User: What chemical problem does this site on the DUF6303 family protein pose for a nanobody?

Advisor: It mixes exposed nonpolar and aromatic side chains with arginines and a cluster of aspartates, so a binder must cover greasy surface while accommodating both kinds of charge. All structures and binding outcomes here are computed, with no affinity measurements behind them.

User: The target sequence is MTTYRVVLAQGPRGNWRLFVALPGRVADWPTEEFAGTAIPSVSARAAALGRLGYRLAAGAFWGWDEDSDTAGGVILLAGAEVQPA

The starting nanobody, numbered sequentially rather than by an antibody scheme, is QVQLQESGGGLVQAGGSLRLSCAASGGISSNYVVAWFRQAPGKAREFAAGIFWLAGATDYEDSVKGRFTISRDNAKNTMYLQMNSLKPEDTAVYYCAAGHPYLARDWGNPEYWDYWGKGTQVTVSS

Predicted complex (target, then binder):
């Protein structure tokens, strides 16, 4: 079964975007936007993935990472493996 | 503070090849999207190629697809652009840039990128 990488990324205003990285043009990647600044729950991410036609691969889990913005603040992101639903 | 420095530019005959390097220093995570933009004389700065290391994805502007290959060496904290089959139309100042992964669908817009190199000139003679 082919799996793909999902990324949940914190935006510059603290908002969240989820996208599935596919071969081809980045502009065509399936993408969901989340309202508000709260970290989307695991169930909210699963629901967003479902709307895009994906689900977590068996045994997959979300791995978190952090980064620095230009002002020295923290930017959060997470990734997981997904497959077509 | 992230600093990006390009190298490898120069004069080359049409049909030739060049390899550009972009060395990164400072506090940017390797998780950022890194890319090459180019600006031809009298034209806007345009996306050429990008790589999102964490997702393993690359993207190329149509005019360079098949001729240019972007890559990254994590151990050296350096991004590369291999440019083959060069044409006079590829003449431009080439800039490396680094931006937030959130921007993935928007990487063609230079205004959304956080860090920029100073540029390196590539000139392709006919």
């Amino acid at each position: 079964m082919t799996t793909y990488r999902v990324v949940l990324a914190q935006g510059p205003r603290g908002n969240w975007r989820l996208f599935v990285a596919l071969p081809g043009r980045v502009a065509d990647w399936p993408t969901e936007e989340f309202a508000g600044t709260a970290i989307p729950s695991v169930s909210a991410r699963a629901a967003a993935l479902g709307r895009l036609g994906y689900r977590l691969a068996a045994g997959a889990f979300w791995g978190w990472d952090e980064d620095s913005d230009t002002a020295g603040g923290v930017i959060l992101l997470a990734g997981a493996e997904v497959q077509p639903a | 503070q992230v600093q990006l420095q390009e190298s490898g530019g120069g004069l080359v005959q049409a049909g030739g090849s060049l390899r550009l390097s972009c060395a990164a220093s400072g506090g940017i995570s390797s998780n950022y999207v890194v890319a090459w933009f180019r600006q031809a004389p009298g034209k806007a700065r345009e996306f050429a190629a990008g790589i999102f290391w964490l997702a393993g994805a690359t993207d190329y502007e149509d005019s360079v697809k098949g001729r240019f290959t972007i890559s990254r060496d994590n151990a050296k904290n350096t991004m590369y652009l291999q440019m083959n089959s060069l044409k006079p139309e590829d003449t431009a100042v080439y800039y490396c840039a680094a931006g937030h992964p959130y921007l993935a669908r928007d990487w063609g817009n230079p205004e959304y990128w956080d860090y920029w190199g100073k540029g390196t000139q590539v000139t392709v003679s006919s």

Do S29->E and L54->E reduce its affinity for the target?

Advisor: Yes, predicted affinity decreases. In the parent sequence, meaning the best design so far, binder S29 hydrogen-bonds to target D67, and L54 grazes target R5 and L77. The mutant cannot be placed reliably. Glutamate may repel D67, but the two substitutions are not separated.

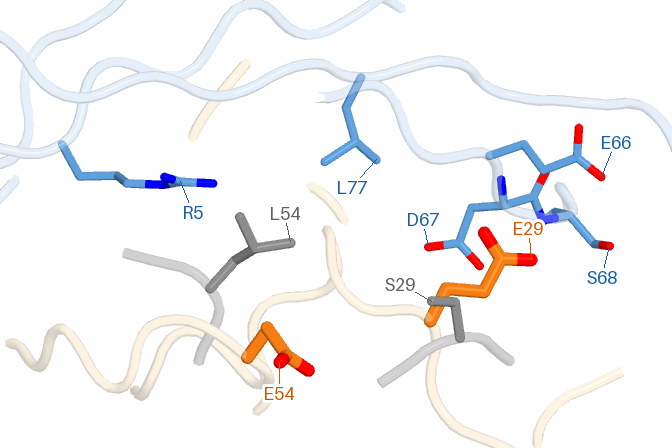
S29->E and L54->E laid onto the parent's pose near target D67 and R5, with old side chains gray, new ones orange and target residues blue. Throughout, dashed lines are the polar contacts of just the one model drawn; the description keeps to bonds found in a majority of the models.

User: Do N31->S, F52->N and A57->V make the binder stickier?

Advisor: No, it is predicted to be far less sticky. Binder N31 normally hydrogen-bonds to target D65, F52 lies against target V7, F19 and W29, and A57 also meets W29. The mutant's placement is uncertain. A small amide plausibly covers that greasy patch less well than a phenyl ring.

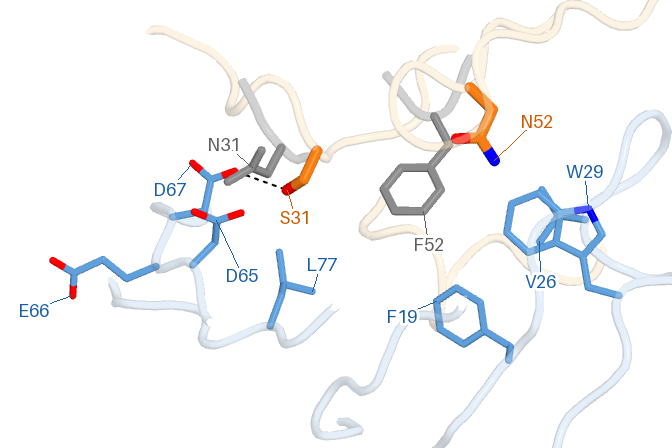
F52->N and N31->S with target F19, W29 and D65.

User: Do F52->L, Y102->F and R105->K weaken the interaction?

Advisor: Yes, the modelled interaction weakens, and no dependable pose emerges. In CDR3, the parent's Y102 lies along target A9 to P12 and hydrogen-bonds to target N15 and R17, while R105 bonds to target A27's backbone. Losing a ring, a hydroxyl and a guanidinium together leaves the cause open.

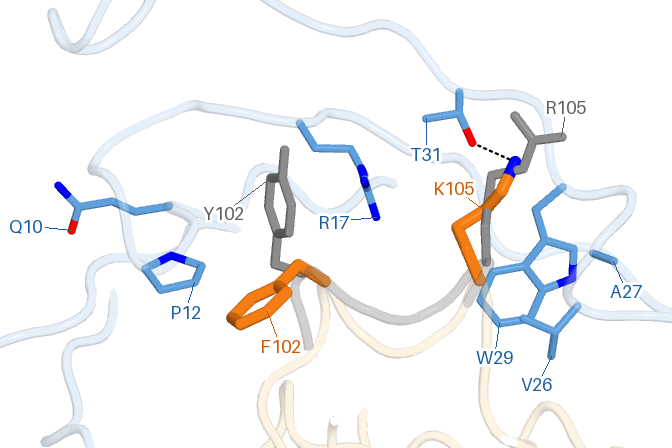
Y102->F and R105->K with target P12, R17 and A27.

User: Would Y32->I and A55->N make the binder better?

Advisor: Probably not; the prediction looks worse. Binder Y32 in CDR1 touches target D67 and hydrogen-bonds to target S68's backbone, whereas isoleucine holds onto nothing. N55 gains a bond to target A21's backbone, but the binder repositions, losing its F52 contact with target F19 and its D59 salt bridge to target R25.

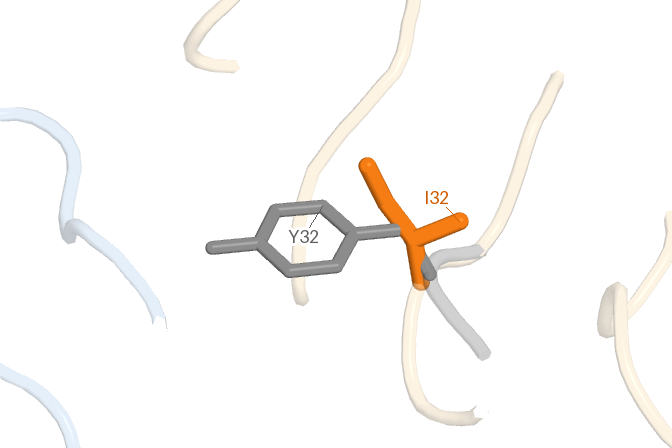
Y32->I, with the old binder laid onto the new pose.

User: Do Y102->D and R105->T reduce affinity?

Advisor: Yes, computed affinity falls, and the pose is unresolved. Shorter side chains presumably cannot reproduce the tyrosine's broad contact around target P12 or the arginine's reach to target A27 and T31.

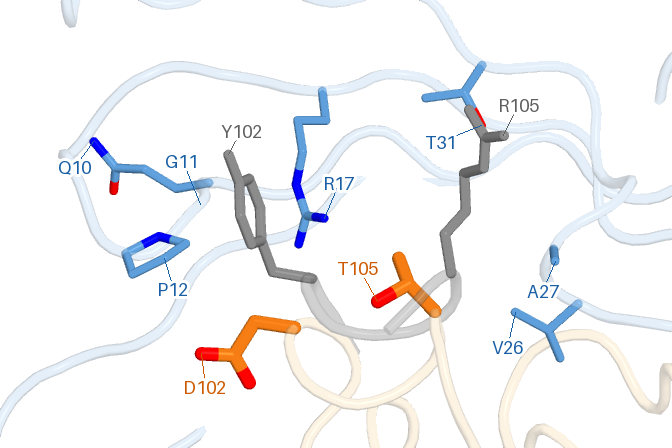
Y102->D and R105->T with target P12, R17, A27 and T31.

User: Do S29->Y, N31->M and R105->K make it stickier?

Advisor: No, less sticky by prediction, with no trustworthy placement. Binder S29 and N31 offer compact hydrogen-bond donors to target D67 and D65. Bulkier replacements may suit those acids poorly, although the lysine could also contribute.

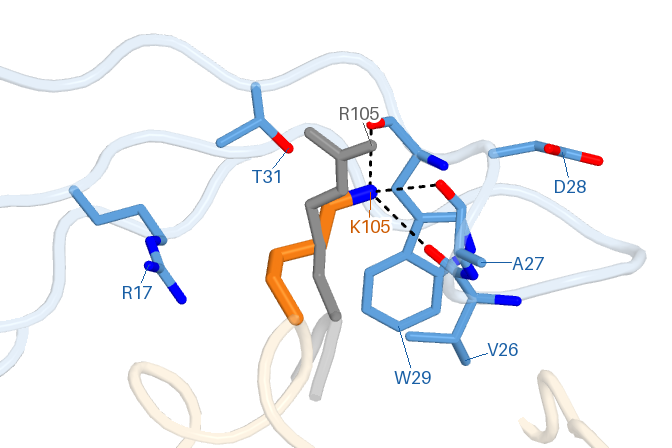
R105->K with target R17, A27 and T31.

User: Does L54->G weaken the interaction?

Advisor: No, the predicted interaction is essentially unaffected. Leucine only brushes target R5 and L77, so it probably contributes little. With glycine the binder shifts: its H100 gains a hydrogen bond to target D67, while its Y102 loses target Q10 to P12. The parent sequence stays.

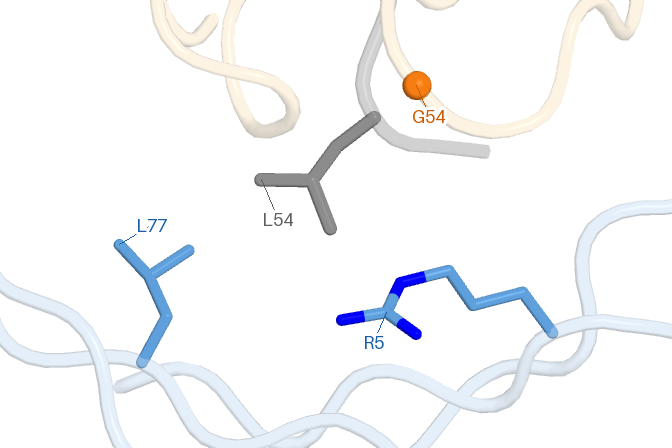
L54->G with target R5 and L77.

User: Would N31->E make the binder better?

Advisor: Probably not; it is predicted to be worse, and cannot be positioned with confidence. Asparagine bonds to target D65 and rests against target L77. This lone substitution suggests that the short, neutral amide matters: glutamate is longer, lacks its donor and brings negative charge to an acidic patch.

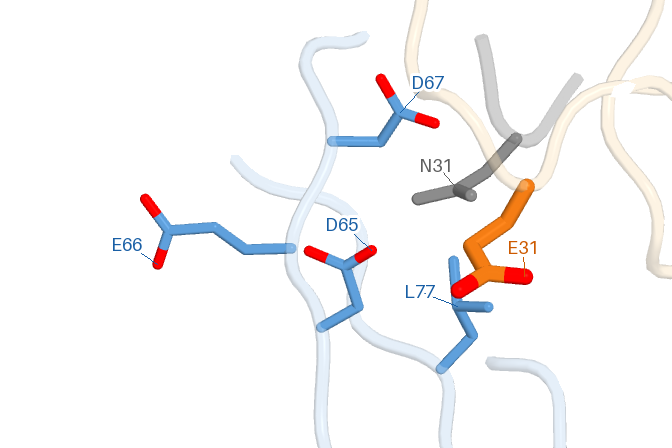
N31->E laid onto the parent's pose near target D65, D67 and L77.

User: Does L103->Q reduce affinity?

Advisor: No, predicted affinity increases, and this mutant becomes the parent sequence. Leucine skims target R17; glutamine skims R17 and target P12. Such faint contacts do not explain the gain, though a polar residue may suit this rim position.

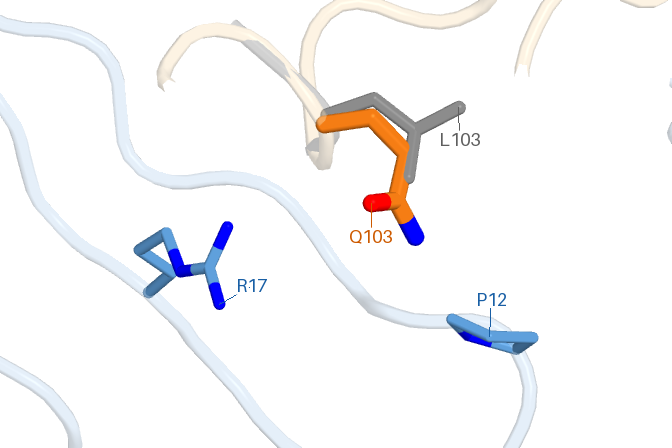
L103->Q with target P12 and R17.

User: Do N31->K, F52->I and D59->N make it stickier?

Advisor: No, the model makes it far less sticky, with no credible pose. The binder gives up its amide beside target D65, its ring against target F19 and W29, and the charge that pairs with target R25. Any of these could be responsible.

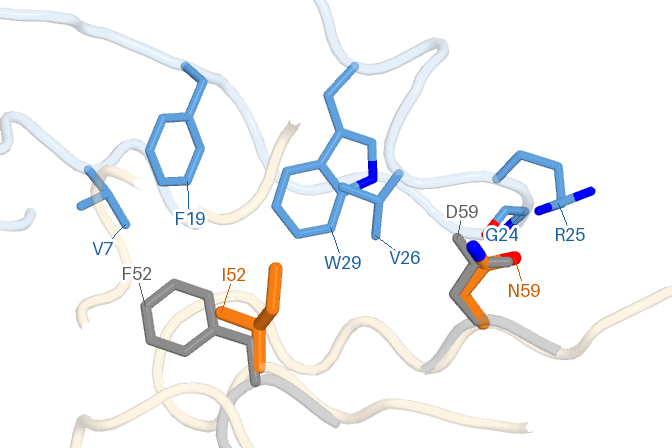
D59->N and F52->I laid onto the parent's pose near target R25, F19 and W29.

User: Do L54->D, A57->V and N109->R weaken the interaction?

Advisor: No, the predicted interaction tightens, and all three carry forward. In CDR2, D54 turns a glancing contact with target R5 into a salt bridge, and V57 adds target L22 to alanine's contact with target W29. Binder F52 also reaches target A21. Position 109 stays out of lasting contact. Charge pairing and fuller nonpolar coverage may both help.

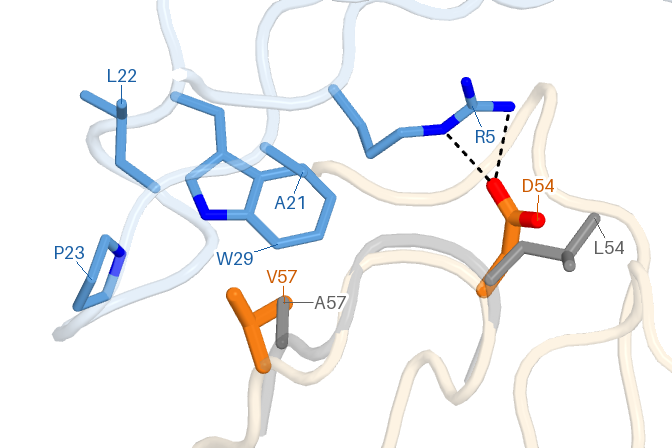
A57->V and L54->D with target R5, L22 and W29.

User: Would D54->L, V57->A and Q103->L make the binder better?

Advisor: Probably not; the prediction looks far worse. The bridge to target R5 and the contact with target L22 disappear, and binder Y102 loses its bond to target N15. This is the starting sequence plus R109, so that arginine alone seems insufficient for the earlier gains.

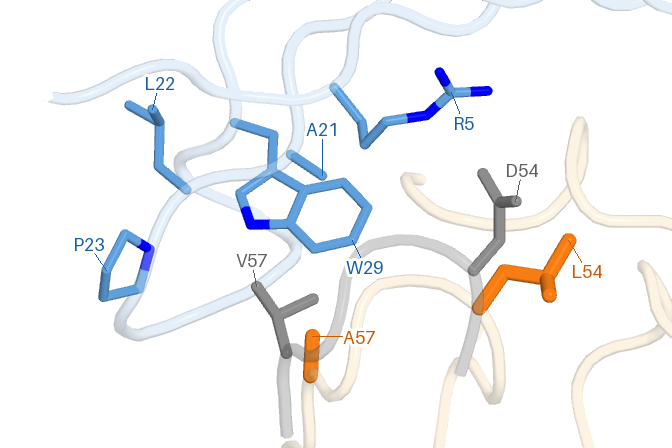
V57->A and D54->L with target R5, L22 and W29.

User: Does W107->S reduce affinity?

Advisor: Yes, affinity is expected to decrease. Binder W107 lies against target V26 and W29, while serine only just reaches V26. As the sole substitution, it points to a need for a large side chain over this nonpolar surface.

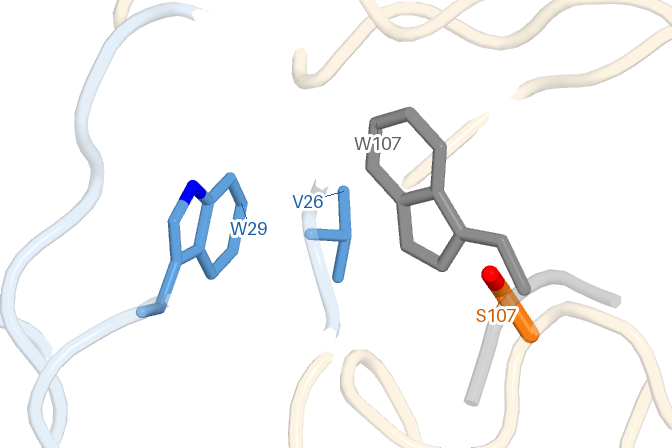
W107->S with target V26 and W29.

User: Do D54->W, P101->G and Q103->F make it stickier?

Advisor: No, it is predicted to be less sticky. Binder W54 trades the salt bridge for broad contact with target R5, V7 and L77 and a bond to target D65; F103 meets target P12. However, G101 largely gives up proline's contact with target F19, binder N31 loses its D65 bond, and F52 loses target V7 and A21. The tryptophan may displace useful neighbours, and glycine may loosen CDR3.

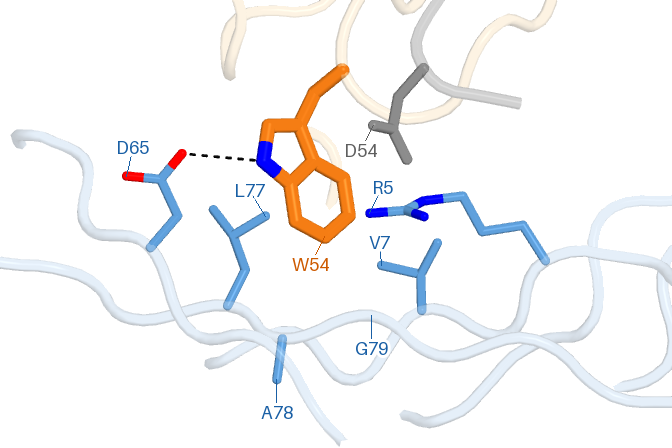
D54->W with target R5, V7, D65 and L77.

User: Do V33->L and A104->V weaken the interaction?

Advisor: No, the computed interaction tightens, giving a new parent sequence. Binder L33 reaches target W29, which valine does not. V104 leaves alanine's contacts with target F19 and W29 and merely grazes target V26. Binder V57 gains target P23, and T58 forms a backbone bond with target G24, while D59 loses contacts with target R25 and V26, and W107 with W29. The benefit may come from this overall repacking.

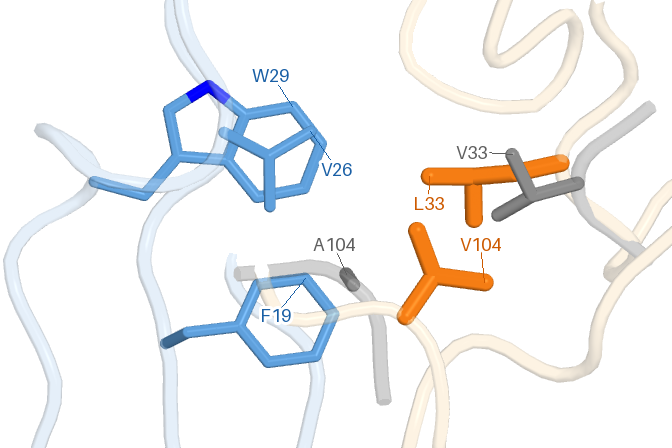
A104->V and V33->L with target F19, V26 and W29.

User: Would D106->Q and D114->I make the binder better?

Advisor: Probably not; it is predicted to be far worse. Position 106 loses only a faint touch on target V26, and position 114 still meets target T70, which explains little. In CDR1, however, binder N31 loses its bonds to target D65 and D67 as S29 and Y32 take them over. The two binder aspartates may help organize the loops.

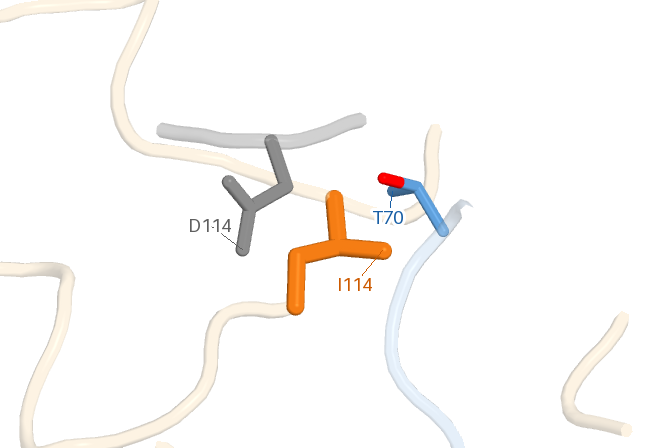
D114->I with target T70.

User: Do D54->Q and T58->H reduce affinity?

Advisor: No, predicted affinity increases, and both are kept. Binder Q54 only brushes target R5, giving up the salt bridge, while H58 retains threonine's backbone bond to target G24. The contacts do not account for the gain, but that bridge appears dispensable.

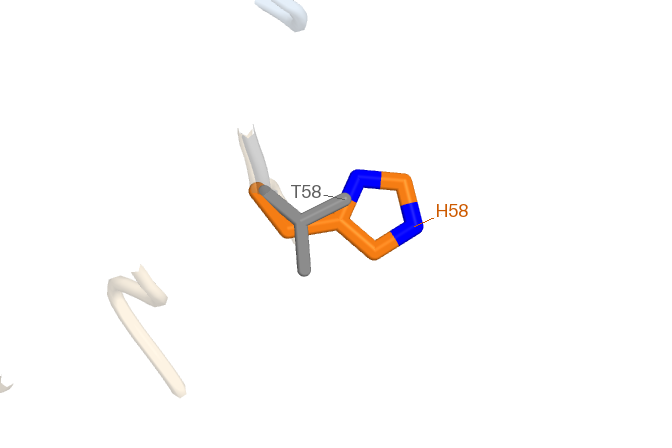
T58->H in close-up.

User: Which design comes out best overall?

Advisor: That last mutant, which is predicted to bind far better than the start and has a confidently modelled interface. It carries V33->L, L54->Q, A57->V, T58->H, L103->Q, A104->V and N109->R.

Its sequence is QVQLQESGGGLVQAGGSLRLSCAASGGISSNYLVAWFRQAPGKAREFAAGIFWQAGVHDYEDSVKGRFTISRDNAKNTMYLQMNSLKPEDTAVYYCAAGHPYQVRDWGRPEYWDYWGKGTQVTVSS

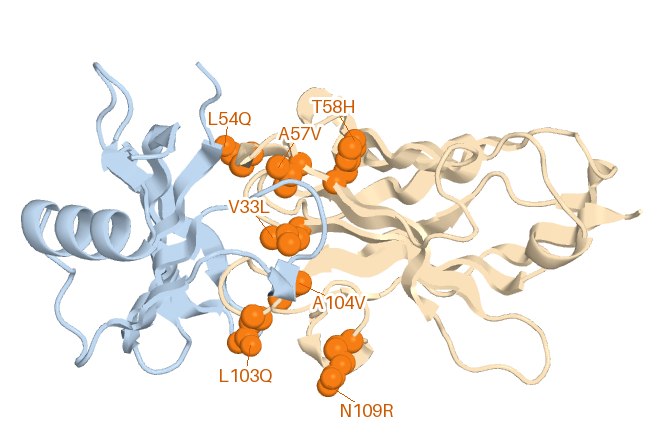
The final complex, with the target pale blue, the binder pale orange and side chains that differ from the start as orange spheres.

User: So what does this target want from a binder?

Advisor: The predictions favor a nonpolar centre: binder F52 against target V7, F19, A21 and W29, flanked by L33, V57 and P101, with bulky W107 over target R25 and V26. Binder Y102 spans the target's A9 to R17 region, R105 pairs with target E33, and the backbone at 58 bonds to target G24. At target D65, D67 and S68, they favor uncharged hydrogen-bonding groups, supplied by binder S29, N31, Y32 and H100. Glutamine suits the binder's rim at 103 and is accommodated at 54.

The clearest things to avoid in the binder are an acid at 31 and a small residue at 107. Replacing Y32, F52 or Y102, or removing D106 and D114, also looks unfavorable, though that evidence comes from combined substitutions. Extra contacts are no guarantee of better predicted binding, especially when existing ones are lost in exchange.